The target is a VOC domain-containing protein, or possibly one domain of it: MREVPVGSIHHLEIWVPFLERAREEWGWLLGELGYEPFQEWPTGCSWKLNGTYVVVEQTDAITGTSHRRTDPGVNHVAFHAGTRENVDRIRALGADAGWYEMFESKYPHAGGPDHYAAYLLNTDSYEVELVAE

The starting binder is a nanobody of 120 residues: QVQLQESGGGLVQPGGSLRLSCTASESIENLLIMGWYRQISGKERELVARIILSDGFKDYSDSVKGRFTITRDNTKNTVYLQMNSLKRGDTAVYYCNAKYATGTTRSEIWGQGTQVTVSS

Structure prediction before any mutation:
Amino acid sequence: MREVPVGSIHHLEIWVPFLERAREEWGWLLGELGYEPFQEWPTGCSWKLNGTYVVVEQTDAITGTSHRRTDPGVNHVAFHAGTRENVDRIRALGADAGWYEMFESKYPHAGGPDHYAAYLLNTDSYEVELVAE
Amino acid sequence: QVQLQESGGGLVQPGGSLRLSCTASESIENLLIMGWYRQISGKERELVARIILSDGFKDYSDSVKGRFTITRDNTKNTVYLQMNSLKRGDTAVYYCNAKYATGTTRSEIWGQGTQVTVSS
Repeated sequence: MREVPVGSIHHLEIWVPFLERAREEWGWLLGELGYEPFQEWPTGCSWKLNGTYVVVEQTDAITGTSHRRTDPGVNHVAFHAGTRENVDRIRALGADAGWYEMFESKYPHAGGPDHYAAYLLNTDSYEVELVAE
Repeated sequence: QVQLQESGGGLVQPGGSLRLSCTASESIENLLIMGWYRQISGKERELVARIILSDGFKDYSDSVKGRFTITRDNTKNTVYLQMNSLKRGDTAVYYCNAKYATGTTRSEIWGQGTQVTVSS
């Protein structure tokens, strides 16, 4: 078993205004990317793939009702999504799971002619990028 | 329930302009995306323009970029599509679309459609 590289992302924590909906949306997406359920508690849950896990949590400290991609902070998160065919597949299924395509007119090269990716926005306005290898 | 009211369609000559509007019948707690799709006769419905309401990001199809502009009036739950330099190929039924959520329920609603005809 290989050691986790120093400097790799250990986890990402995402605060959400409504846990039940976010659990469904993030759970679907991360499941399609090979993540498995990891932790669960009254205000949150997580999914893990290898040495990285993603947390969604509805905390009492949250002050907004939607993520604001254009405020200083996180604009989006990109995931390795495998083959071009897998990106096509997840993109096609995303809307039924609350993940709406952002750059539909530019798919699959919104990020440039040598970049194959889908850009999806969920109900809380979090953006993910799914990148083909 | 929530309904989308469209207006502004009609007959116009090539090179002309039209402005479409779409108003949601009531305030929506978590309104995410509003926009316009069109159905050209014999083709599938296609994106024209949409706006993400939380941050104002706009996505246009390549066929209308530079000619059409989507804007929002936050005080009226209304989006507008300014259509300039119209071409015969823009002839279609234009549909307003909105995506929103109420609690755990996600919803997509469509207007009834408005005809835009570009003809001399």

The site spans a target stretch from Asp96 to Lys106, a basic loop around Arg68 and Arg69, a patch from Phe18 to Glu25, and Leu121 to Ser125. All three CDRs of the binder reach it, along with some framework residues. Numbering is sequential along each chain, with no antibody scheme, and residues from here on are the binder's unless marked as the target's.

Every structure and outcome here is computed, and none is measured. Each trial mutates the best design so far, called the reference, and is compared with it.

## Trial 1: S54V/G103A

S54V/G103A produces tighter predicted binding than the starting design. In CDR2, Ser54 only grazes target Ser125, whereas Val54 makes a backbone hydrogen bond to target Arg68. In CDR3, Ala103 takes over from Thr104 in packing against target Phe18, while the backbone bond to target Arg21 passes from Gly103 to Thr102. Asp59 also gains a salt bridge to target Lys106, though Leu32 leaves target Tyr100.

The methyl group of alanine plausibly suits the aromatic ring, but either mutation could account for the gain. Both enter the reference.

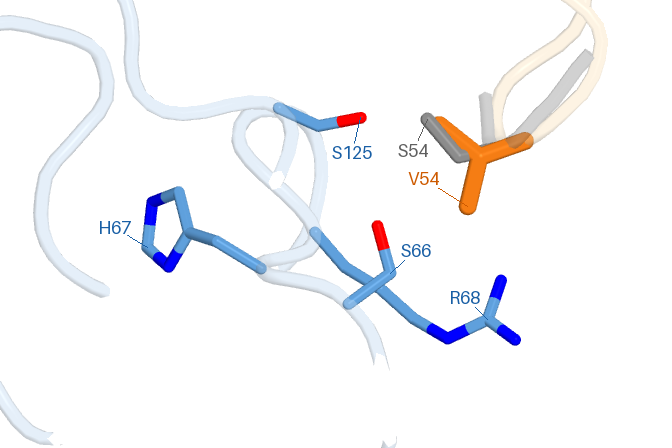
S54V near target Ser66, His67, Arg68 and Ser125, with the old side chain gray, the new one orange and target residues blue. Dashes in these pictures mark polar contacts in a single prediction; the text follows the consensus of the predictions, so the two can differ.

## Trial 2: L32T/D59N

For the L32T/D59N variant, predicted affinity falls sharply. Leu32 in CDR1 packs against target Thr123, which the smaller, more polar threonine merely brushes. Asp59 in CDR2 bonds to the backbone of target Phe103 and Glu104, packs against the former and pairs with target Lys106. Neutral asparagine keeps none of these contacts firmly. Either loss could matter, and both mutations are dropped.

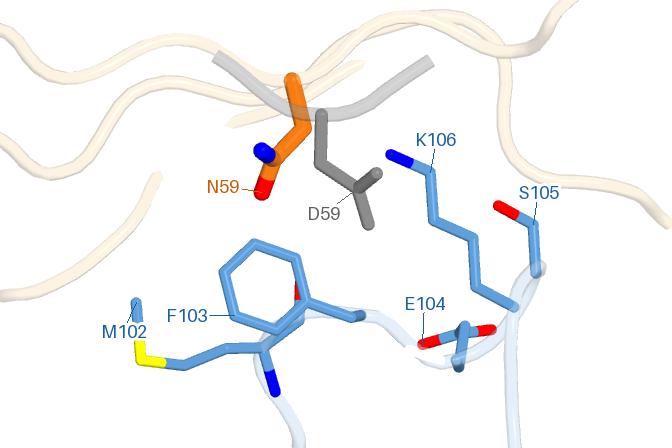
D59N beside the target stretch from Met102 to Lys106.

## Trial 3: F57L/R106Q

The predicted effect of F57L/R106Q on binding is negative. Phe57 in CDR2 lies against target Met102 and Phe103, and leucine keeps only the latter. In CDR3, Gln106 preserves the packing against target Gly98 and Thr123 but loses the arginine's salt bridge to target Glu25 and its bond to the backbone of target Asp96. Removing a positive charge from an acidic patch is a likely cost, and the reference stands.

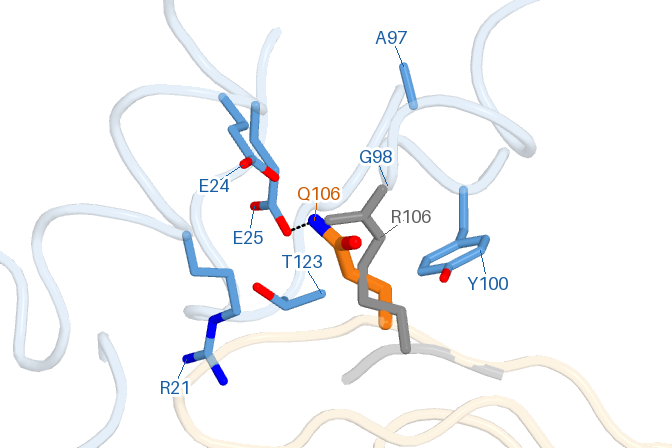
R106Q among target Glu24, Glu25, Gly98 and Thr123.

## Trial 4: R50K/D59A

R50K/D59A gives predicted binding roughly equivalent to that of the reference. In CDR2, Lys50 retains the arginine's bond to the backbone of target Glu101 and its salt bridge to target Glu104, and adds a hydrogen bond and packing at target Met102. Ala59 gives up the aspartate's contacts.

Either lysine compensates, or Asp59 matters less than its contacts suggest, which would point to L32T as the larger cost in trial 2. Neither mutation is kept.

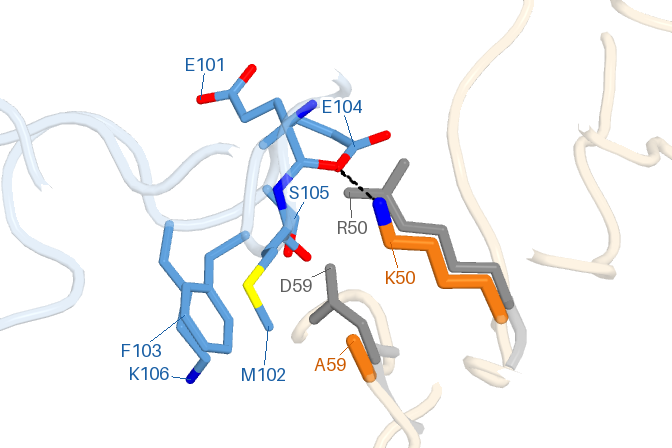
R50K and D59A along target residues Glu101 to Lys106.

## Trial 5: L32I/F57E

With L32I/F57E, predicted affinity rises. Ile32 packs against target Thr123 as leucine does. Glu57 keeps the contact with target Phe103 but releases target Met102. Arg50 now packs against that methionine and bonds to its backbone, leaving target Glu101 and Glu104.

An acid at position 57 may suit the nearby target Arg69, although no salt bridge appears in this model and the isoleucine may contribute too. This variant becomes the reference.

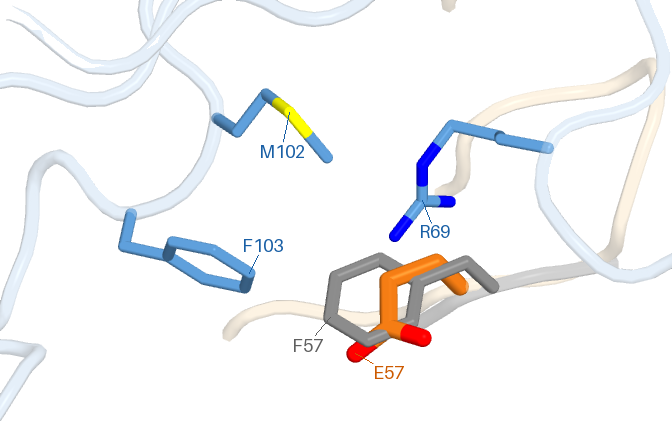
F57E near target Arg69, Met102 and Phe103.

## Trial 6: D55E/T102S

The computed effect of D55E/T102S is strongly negative. Glu55 in CDR2 keeps the aspartate's salt bridge to target Arg69 and its packing against target Thr70. Ser102 likewise keeps the backbone bond to target Arg21. Elsewhere, Arg106 loses its bond to target Asp96, while Arg50 regains target Glu101 and Glu104.

These contacts do not explain so large a drop. Even conservative mutations can be costly, and this pair is discarded.

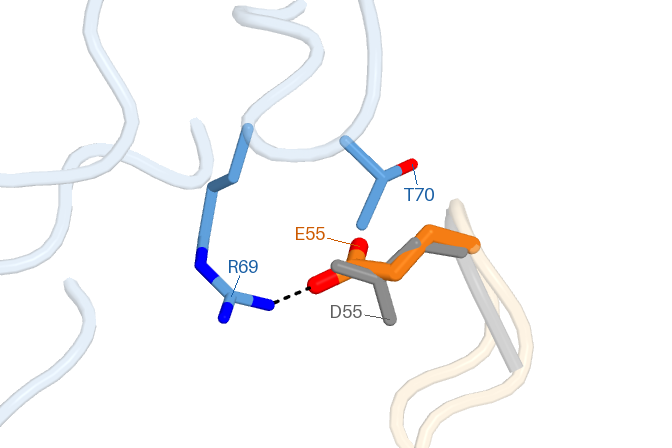
D55E beside target Arg69 and Thr70.

## Trial 7: R50H/E57D

R50H/E57D leaves predicted binding about the same. His50 reproduces the arginine's hydrogen bond and packing at target Met102, so these seem not to need a long, charged side chain. Asp57 trades packing against target Phe103 for a salt bridge to target Arg69. Both positions appear to allow some latitude, but the reference is unchanged.

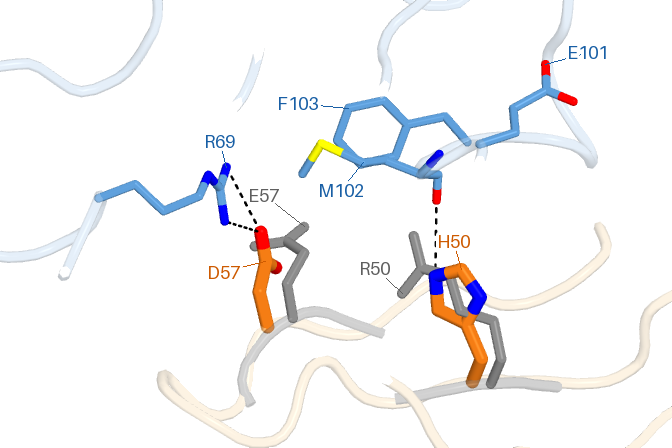
R50H and E57D with target Arg69, Glu101, Met102 and Phe103.

## Trial 8: I52W/D55N/K99R

For I52W/D55N/K99R, predicted affinity falls steeply. In the reference, Ile52 in CDR2 packs against target Leu121, Asp55 pairs with target Arg69, and Lys99 in CDR3 lies against target Tyr100. The variant cannot be placed reliably on the target, so its contacts are unknown. Crowding by tryptophan and loss of the acid are both possible causes. None of the three is kept.

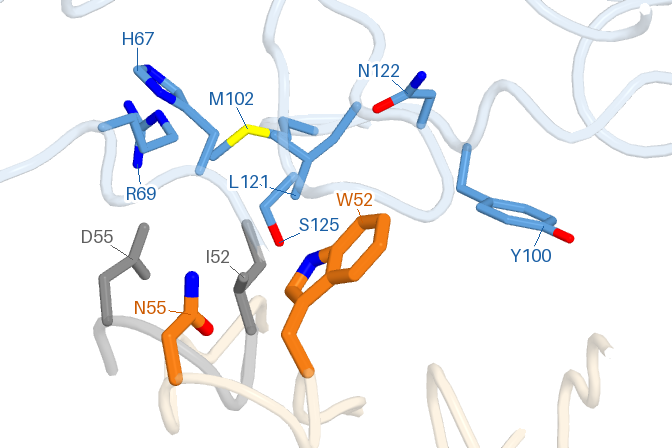
I52W and D55N with target residues including Arg69, Met102 and Leu121.

## Trial 9: D55R/A103M

D55R/A103M has a strongly negative predicted effect. Again the model finds no dependable arrangement for the complex. Arginine replaces the acid that pairs with target Arg69, so repulsion from the basic loop is a reasonable inference. Methionine also adds bulk where Ala103 meets target Phe18. The reference stays.

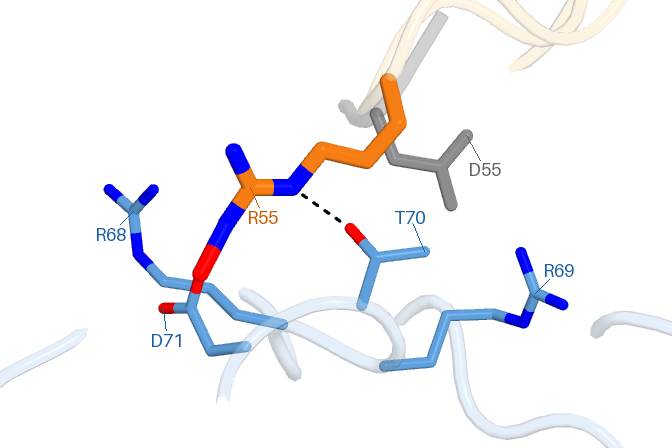
D55R beside target Arg68, Arg69, Thr70 and Asp71.

## Trial 10: E57F/A103R

E57F/A103R produces looser predicted binding. Phe57 recovers its packing against target Met102, while Arg50 leaves that residue and returns to target Glu101 and Glu104. Arg103 touches target Phe18 as alanine does, with no new partner for its charge.

Reversing F57E undoes the rearrangement seen in trial 5. The outcome fits a preference for an acid there, though Arg103 may share the blame. Neither mutation is retained.

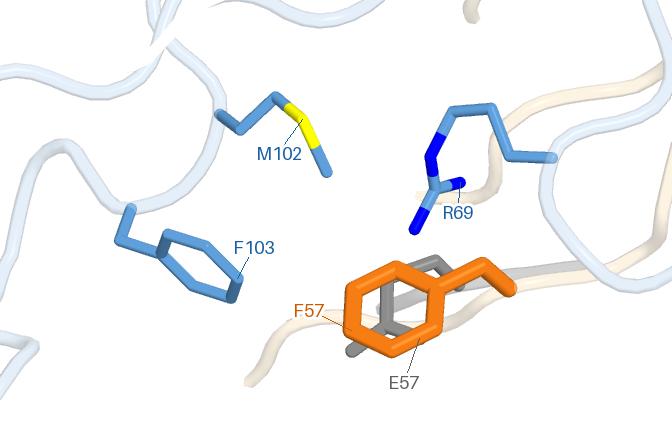
E57F near target Arg69, Met102 and Phe103.

## Trial 11: K99W/A103M

With K99W/A103M, predicted affinity falls. Trp99 keeps the lysine's contact with target Tyr100 and also reaches target Ala95, while Met103 packs against target Phe18. In CDR1, Ile32 gains target Tyr100 but Ile33 loses target Leu121, and Arg50 again leaves target Met102. The added bulk may shift the binder more than it improves the fit. Both mutations are set aside.

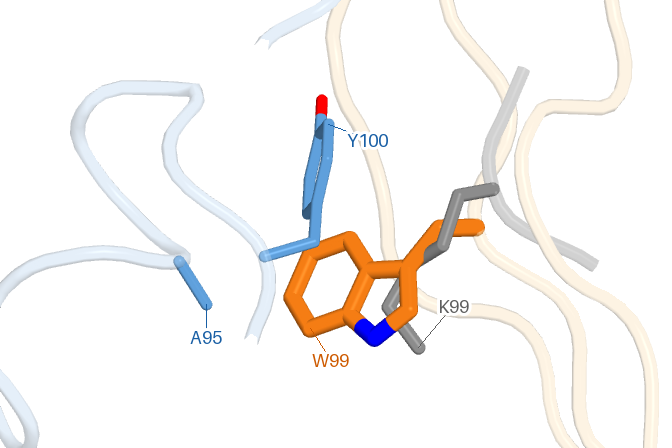
K99W with target Ala95 and Tyr100.

## Trial 12: M34V/L53M/S107G

The predicted effect of M34V/L53M/S107G is positive. Positions 34 in CDR1 and 53 in CDR2 make no lasting target contact before or after. Ser107 in CDR3 makes none either, and glycine only skims target Tyr100. Arg106 gains packing against target Ala97, while Arg50 stops packing against target Met102 and Tyr60 loses its backbone bond to target Ser105.

The contacts offer little explanation, though the mutations might adjust how the loops sit. All three join the reference.

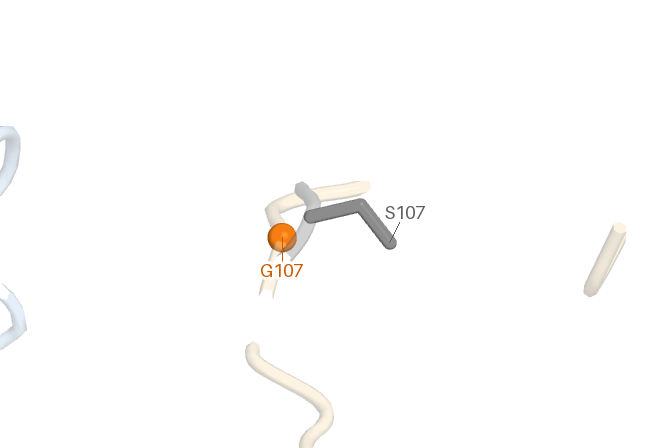
S107G, with no target residue close enough to be drawn.

## Trial 13: I33F/D55N

I33F/D55N yields much looser predicted binding. Phe33 keeps the isoleucine's packing against target Leu121 and adds target Tyr100. Asn55 still rests on target Thr70 but cannot form the salt bridge to target Arg69. The lost charge is a plausible cause, and the larger ring may also fit poorly despite its extra contact. The reference holds.

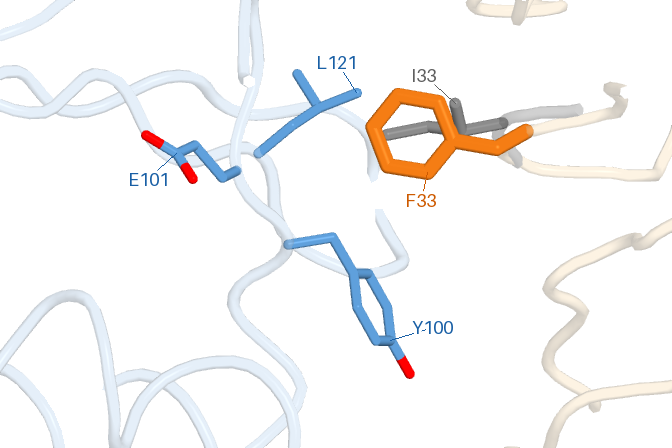
I33F among target Tyr100, Glu101 and Leu121.

## Trial 14: V54Y/A103L/R106S

For V54Y/A103L/R106S, predicted affinity drops a long way. Tyr54 packs against target Arg68 in place of the backbone bond, and Leu103 stays on target Phe18. In the reference, Arg106 pairs with target Glu24 and Glu25, bonds to the backbone of target Asp96, and packs against target Ala97, Gly98 and Thr123. Serine is left with a faint touch on the last of these. Losing that network is the likeliest cost, and the variant is dropped.

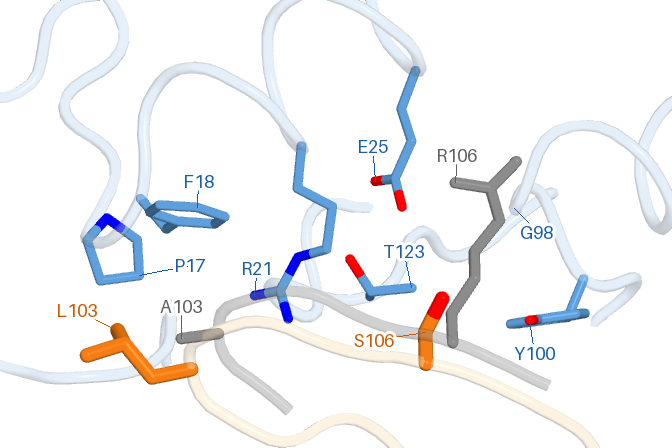
R106S and A103L with target residues including Phe18, Arg21, Glu25 and Thr123.

## Trial 15: I32V/D55N

The computed effect of I32V/D55N is negative. Val32 maintains the packing against target Thr123, and Ile33 gains target Tyr100. Asn55 hydrogen-bonds to target Thr70 but again lacks the salt bridge to target Arg69. A neutral hydrogen bond seems a poor substitute for that charge pair. The drop is smaller than in trial 13, which hints that Phe33 carries its own penalty there. Neither mutation is kept.

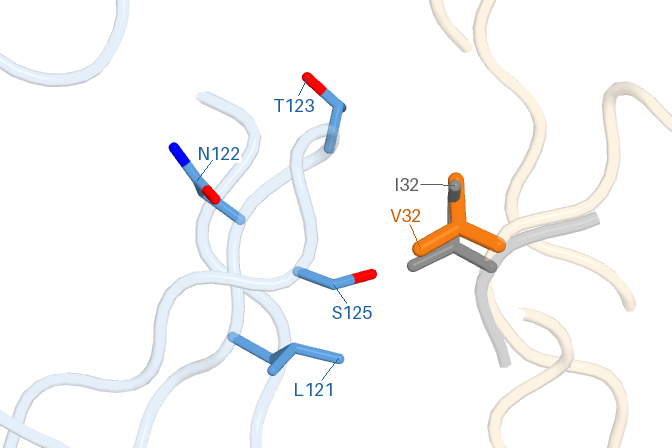
I32V beside target Leu121, Asn122, Thr123 and Ser125.

## Trial 16: R50K/D59W/R106L

R50K/D59W/R106L produces far looser predicted binding. Lys50 adds contacts with target Glu101 and Glu104, but Trp59 loses the salt bridge to target Lys106 and firm packing against target Phe103. Leu106 retains only target Gly98 from the arginine's network. Since R50K and the loss of Asp59 are tolerated together in trial 4, suspicion falls on the leucine or the tryptophan's bulk. The reference remains.

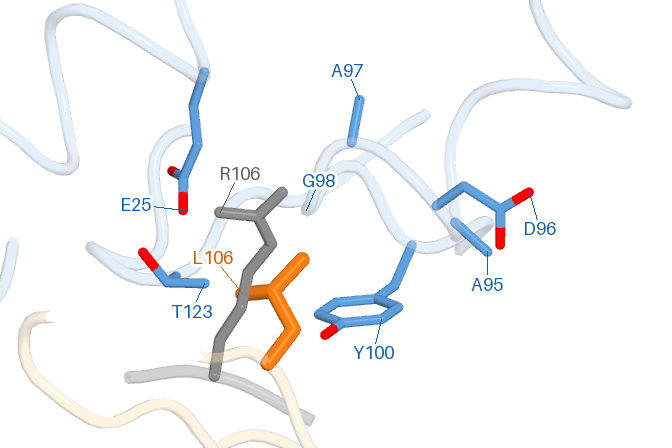
R106L among target residues including Glu25, Asp96, Gly98 and Thr123.

## The resulting design

The best design comes from trial 12 and carries L32I/M34V/L53M/S54V/F57E/G103A/S107G. It is predicted to bind far better than the start, with a confidently modelled interface.

Its sequence is: QVQLQESGGGLVQPGGSLRLSCTASESIENLIIVGWYRQISGKERELVARIIMVDGEKDYSDSVKGRFTITRDNTKNTVYLQMNSLKRGDTAVYYCNAKYATATTRGEIWGQGTQVTVSS

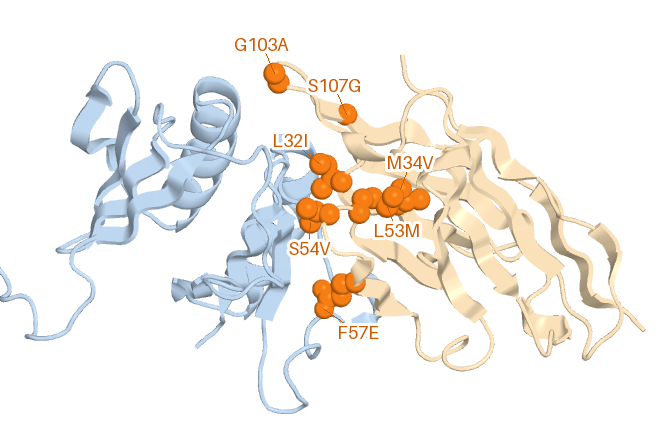
The whole final complex, with the target pale blue, the binder pale orange and side chains that differ from the start as orange spheres.

## What this target wants

The predictions favor two charged anchors, although no mutation is tested alone. Arg106 reaches the acidic patch at target Glu24 and Glu25, while Asp55 pairs with target Arg69. Every variant replacing either fares worse, even the one with glutamate at 55. An acid is also favored at position 57, where the final model shows a second salt bridge to target Arg69.

Around these anchors, the models favor moderate aliphatic side chains: Ile32 against target Thr123, Ile33 and Ile52 against target Leu121, and a small Ala103 against target Phe18. Backbone bonds from Val54 and Thr102 hold target Arg68 and Arg21. Positions 50 and 59 look more forgiving, with lysine or histidine at 50 and alanine at 59 appearing in variants that stay level.

The predictions argue against removing or reversing the anchor charges, placing a small polar residue at 32, and adding bulk at 33, 52, 54, 59, 99 or 103. On this surface, matching charge and size appears to count for more than adding contacts.